# An antibody Fv against an ASCH domain-containing protein

Target sequence: MKVLNLIIKQKYFDAILAGRKVQEFREVRPTTIKKLLQLDADGFEVEDEHGNAQPIKYDAIQFYVGYNKDRDSALVEVLGAHCEVFVDADGNPITYEYGKDKGGNPLEWWAEQVVYDLGKVLSHNIRDKSKTI

Starting Fv, numbered sequentially along each chain: VH: DVQLQESGPSLVKPSQTLSLTCSVTGDSISGGKWSWIRKFPGNRLEYMGFVFYTGGANYNPSLKSRISITRDTSKNQYYLDLNSVTTEDTATYYCANVKRQYWGQGTLVTVSA VL: DIVLTQSPATLSVTPGNSVSLSCRASQSVDDFLHWYQQKSHESPRLLIKYASKLLSGIPSRFSGSGSGTDFTLSINSVETEDFGMYFCQQSMFAPPTFGGGTKLEIK

All structures and binding outcomes here were computed rather than measured.

## Light CDR3 and the target's acidic loop

The first mutant was heavy S30T + light F93Y. Heavy Ser30 had no lasting contact, while light Phe93 rested against target Tyr98 and Leu107. In a word, the prediction was "better," and this became the baseline. Heavy Thr30 remained free and light Tyr93 kept the same partners, so the contacts did not explain the gain.

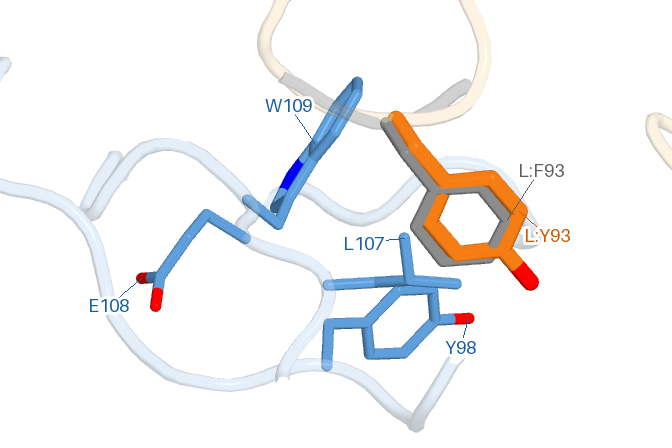
Light F93Y near target Tyr98 and Leu107, with the old side chain gray, the new one orange and the target blue. Dashes in these pictures mark polar contacts in a single prediction; a bond that most other predictions lack is treated as absent in the text.

Next came heavy K99N + light L55I. Heavy Lys99 formed a salt bridge with target Glu45, and light Leu55 touched target Asp42 and Phe44. In the model, the pair left the binder far better at binding, and both swaps were kept. Light Ile55 touched only Asp42, but heavy Asn99 lay against Phe44 and hydrogen-bonded to Glu47 and the Glu45 backbone. A short amide may have fitted this loop better than a flexible charge, though neither swap was tested alone.

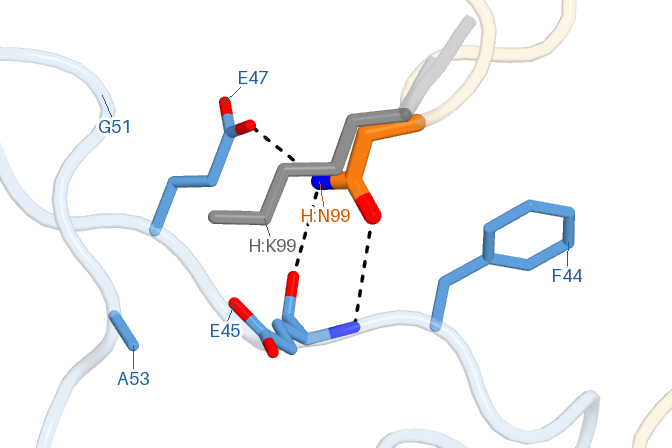
Heavy K99N near target Phe44, Glu45 and Glu47.

Light A94P altered an alanine that touched target Trp110 and shared a backbone hydrogen bond with Glu108. The mutant was a much weaker predicted hit than the baseline. Proline, which has no backbone NH to donate, lost that bond and sat against Glu108 and Trp109 instead of Trp110. Contacts elsewhere, including those with target His50 and Pro93, also slipped, suggesting that proline was poorly accommodated in this background.

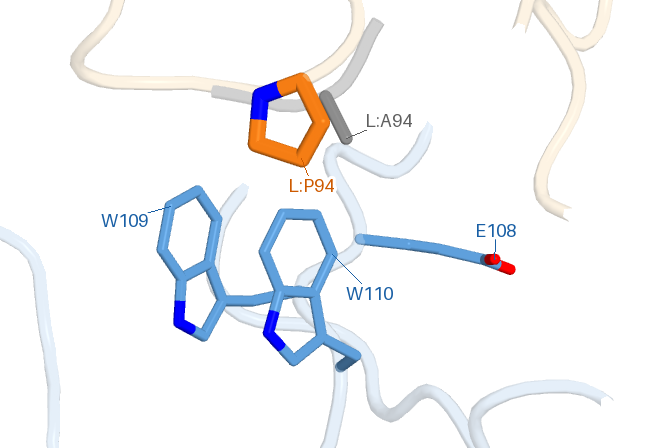
Light A94P near target Glu108, Trp109 and Trp110.

Heavy R100K + light Y93L changed an arginine paired with target Glu47 and the tyrosine beside target Tyr98 and Leu107. The computed binding call was a large loss. No reliable pose emerged, so the missing guanidinium group and aromatic ring were both only suspects.

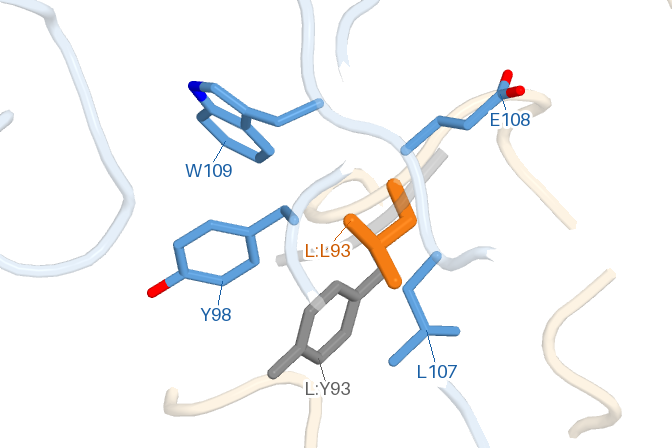
Light Y93L near target Tyr98 and Leu107.

## Heavy CDR2 and the light-chain loops

In heavy F52V + light K53T, the original phenylalanine covered target Val85 and Pro93, and the lysine lay along target Asp42 and Gly43. The prediction came out far worse. Heavy Val52 reached only Pro93 and light Thr53 only Asp42. Both shorter side chains probably buried too little surface, despite a new hydrogen bond from heavy Asn58 to the Pro93 backbone.

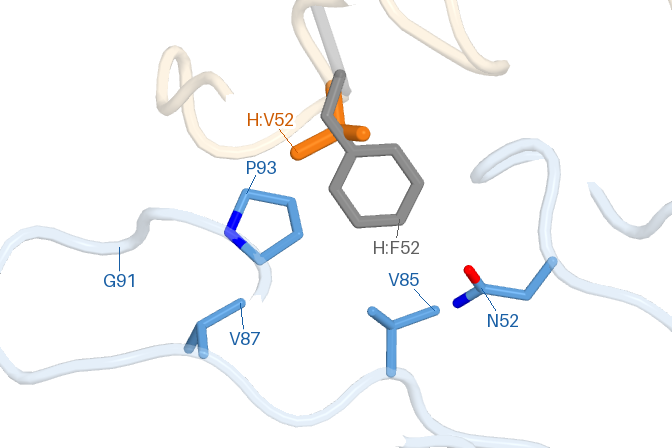
Heavy F52V near target Val85, Val87 and Pro93.

Light D30L replaced an aspartate that only grazed target Thr31. The model had it binding better, making it the new baseline. Light Leu30 settled against target Pro30, and the heavy Asn58 bond appeared here too. A nonpolar side chain plausibly suited the proline ring better than a carboxylate.

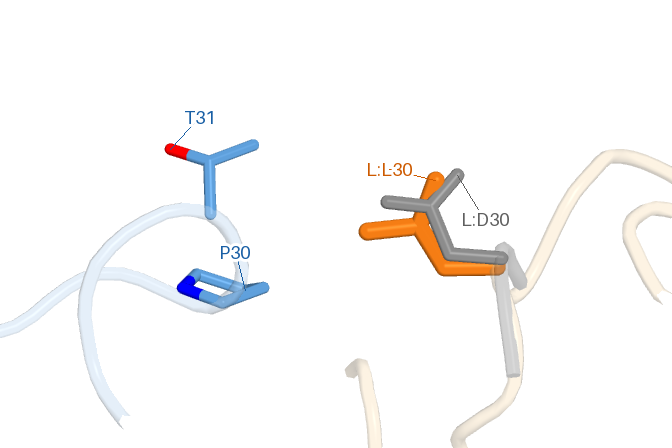
Light D30L near target Pro30 and Thr31.

Heavy F52Y + heavy N99V changed the ring over target Val85 and Pro93 and the amide bonded to target Glu45 and Glu47. This was a far weaker hit in the prediction. Heavy Tyr52 kept its packing and added a hydrogen bond to target Asn52, whereas heavy Val99 merely leaned on Glu47. Losing the amide's bonds was the likelier cause.

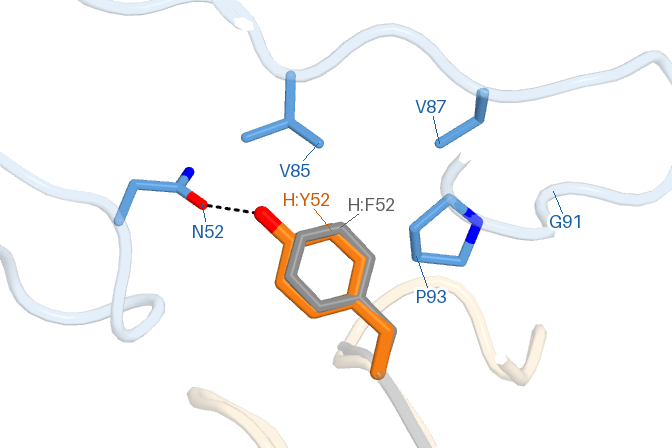
Heavy F52Y near target Asn52, Val85 and Pro93.

Light K53L + light A94P revisited the lysine along target Asp42 and Gly43 and the alanine at target Glu108 and Trp110. The predicted call was a gain, and both swaps joined the baseline. Light Leu53 touched Asp42, and the heavy Asn58 bond disappeared. Light Pro94 again gave up the backbone bond, but now spanned Glu108, Trp109 and Trp110. Its effect apparently depended on context, which now included light Leu30 and Leu53, although Leu53 might simply have outweighed its cost.

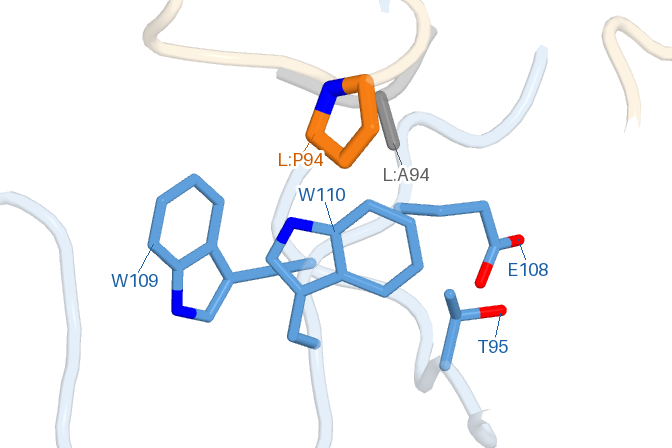
Light A94P near target Glu108, Trp109 and Trp110.

## The heavy chain's hydrophobic contacts and the acidic loop

Heavy K33Y + heavy F50M replaced a lysine that brushed target Trp110 and a phenylalanine that contacted target Pro93 and Trp110. The modelled result was much worse. Both new residues met Trp110, but heavy Met50 missed Pro93. Heavy Phe52 also picked up Trp110 while leaving target Val85 and Val87, and heavy Tyr53 lost target His50. Packing seemed to have gathered on the tryptophan at the wider patch's expense.

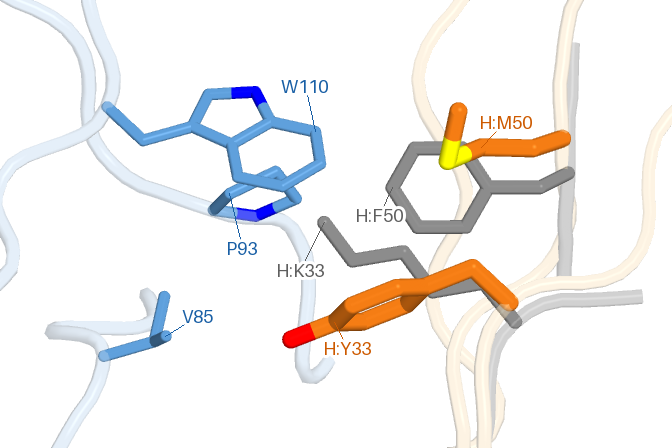
Heavy F50M + heavy K33Y near target Val85, Pro93 and Trp110.

Before heavy F52T + light L53T, the phenylalanine covered target Val85, Val87 and Pro93, and the leucine touched target Asp42. The swaps left the binder far worse at binding in the model. It could not be placed with confidence, perhaps because small polar threonines supplied too little hydrophobic surface.

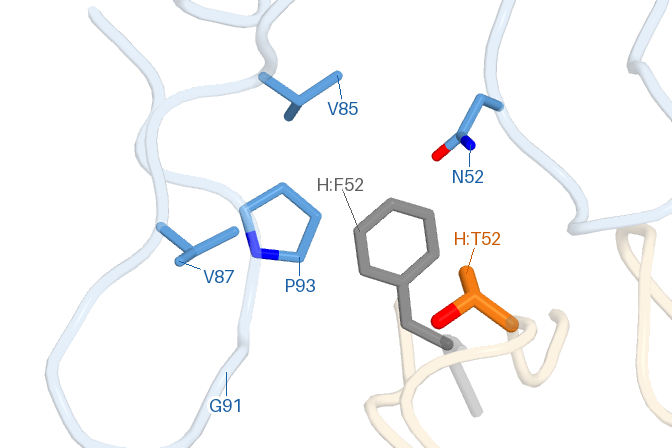
Heavy F52T near target Val85, Val87 and Pro93.

Heavy F52Y + heavy R100I altered that same ring and the arginine salt-bridged to target Glu47. The predicted hit was much weaker than the baseline, again without a trustworthy pose. Tyrosine had allowed a pose earlier, casting suspicion on the arginine's removal, though tyrosine had not been cleared.

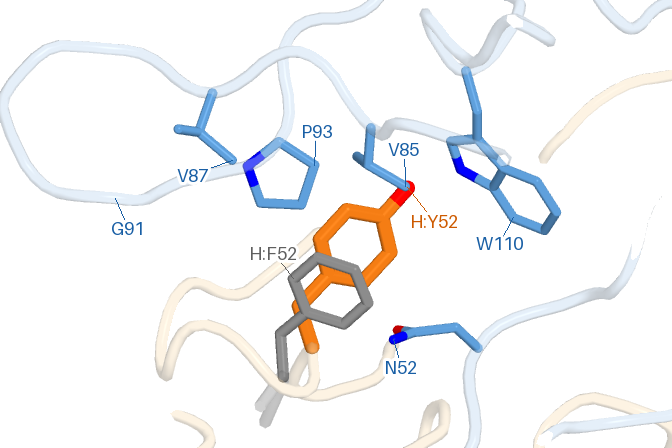
Heavy F52Y near target Val85, Val87, Pro93 and Trp110.

Heavy F52L + heavy A57Y paired another change to the ring with one to an alanine whose backbone bonded to target Asn92. The computed call was a steep loss. Heavy Tyr57 added packing and a hydrogen bond with Asn92, but heavy Leu52 held only Pro93. Heavy Tyr53 lost target Asn52, and heavy Thr54 lost its bond to target Gly91. The new shapes may have unseated the loop.

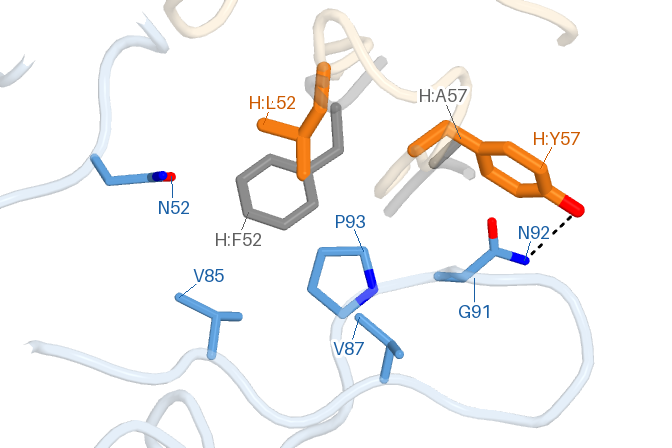
Heavy F52L + heavy A57Y near target Val85, Val87, Asn92 and Pro93.

Heavy A57T + light L53T changed the residues at target Asn92 and Asp42, respectively. The prediction was far worse. Both threonines preserved those contacts, yet heavy Asn99 lost target Phe44 and Glu45, and heavy Arg100 stopped packing against target Glu47. The damage appeared indirect, with no clear culprit.

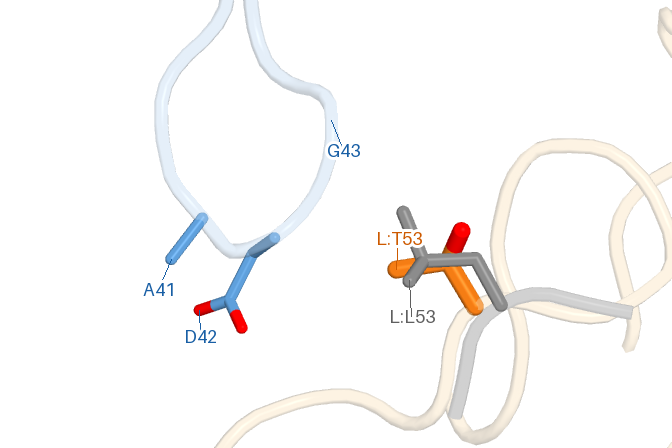
Light L53T near target Ala41, Asp42 and Gly43.

## Light CDR1 and the surrounding interface

Light F32V + light Y93R removed one ring from target Pro30 and Ile33 and another from target Tyr98 and Leu107. Modelled binding became much worse. Light Arg93 retained its neighbors, reached target Trp109 and bonded to the Tyr98 backbone, but light Val32 scarcely reached Pro30. Contacts elsewhere with target Phe44, Glu47 and Leu107 also thinned. Valine was probably too short, though arginine may have contributed.

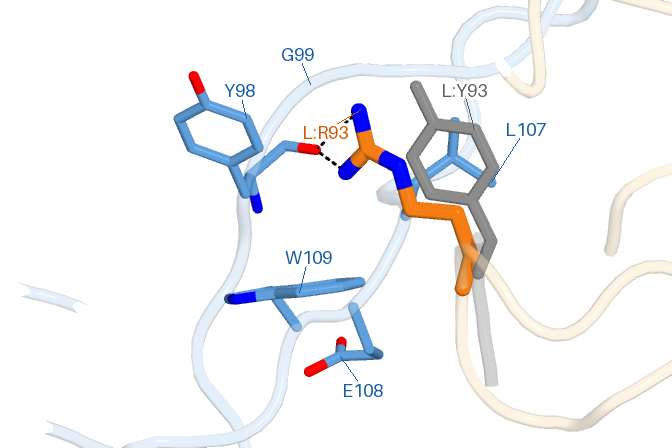
Light Y93R near target Tyr98, Leu107 and Trp109.

Heavy G56A + light D31Q changed a glycine that skimmed target Asp90, Gly91 and Asn92 and an aspartate salt-bridged to target Lys34. This was a far weaker predicted hit. Neither replacement held a contact, and the pose shifted, taking heavy Phe50 from target Pro93 and Trp110 to Trp109. The lost charge pair or glycine's lost backbone freedom could have been responsible.

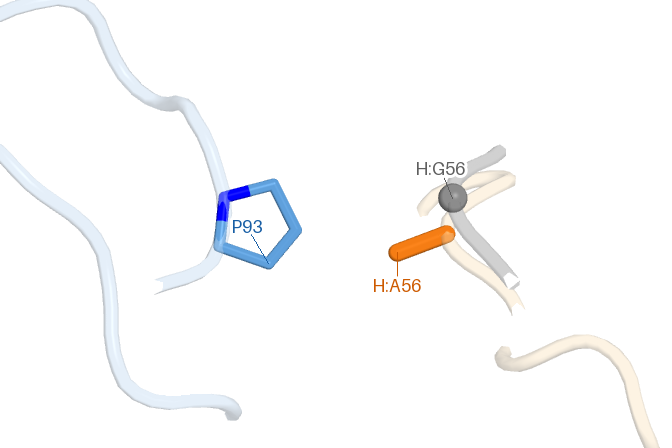
Heavy G56A near target Pro93, with the old binder laid onto the new pose.

## What this target wants from a binder

The best design carried heavy S30T + K99N and light D30L + K53L + L55I + F93Y + A94P. It was predicted to bind far better than the start, with a confidently modelled interface.

Final sequence: VH: DVQLQESGPSLVKPSQTLSLTCSVTGDSITGGKWSWIRKFPGNRLEYMGFVFYTGGANYNPSLKSRISITRDTSKNQYYLDLNSVTTEDTATYYCANVNRQYWGQGTLVTVSA VL: DIVLTQSPATLSVTPGNSVSLSCRASQSVLDFLHWYQQKSHESPRLLIKYASLLISGIPSRFSGSGSGTDFTLSINSVETEDFGMYFCQQSMYPPPTFGGGTKLEIK

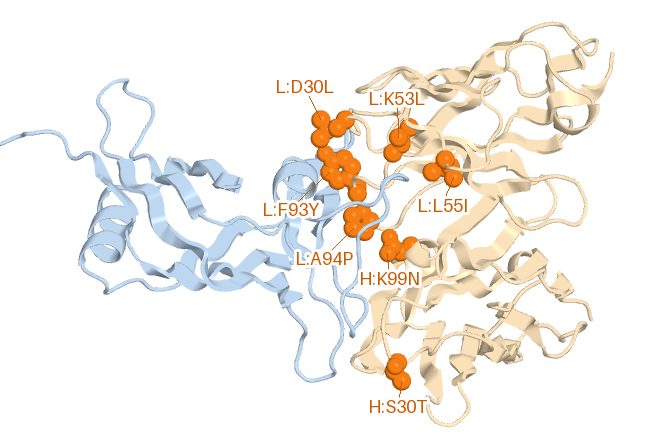
The final complex, with the target pale blue, the binder pale orange and changed side chains as orange spheres.

The predictions favored aromatic rings on the target's hydrophobic patches: heavy Phe50 and Phe52 across Val85, Val87, Pro93 and Trp110, light Phe32 on Pro30 and Ile33, and light Tyr93 on Tyr98 and Leu107. They favored polar partners for its charges: heavy Asn99 and Arg100 at Glu45 and Glu47, and light Asp31 at Lys34.

Nonpolar side chains did well at light 53 and 55, beside target Asp42, and at light 30, although that leucine's contact did not persist in the final model. Light Pro94 succeeded only alongside light Leu30 and Leu53.

The predictions argued against shrinking the rings, replacing those polar partners, enlarging heavy Gly56 or Ala57, and putting threonine at light 53. These warnings all came from paired swaps, so each position's share remained uncertain.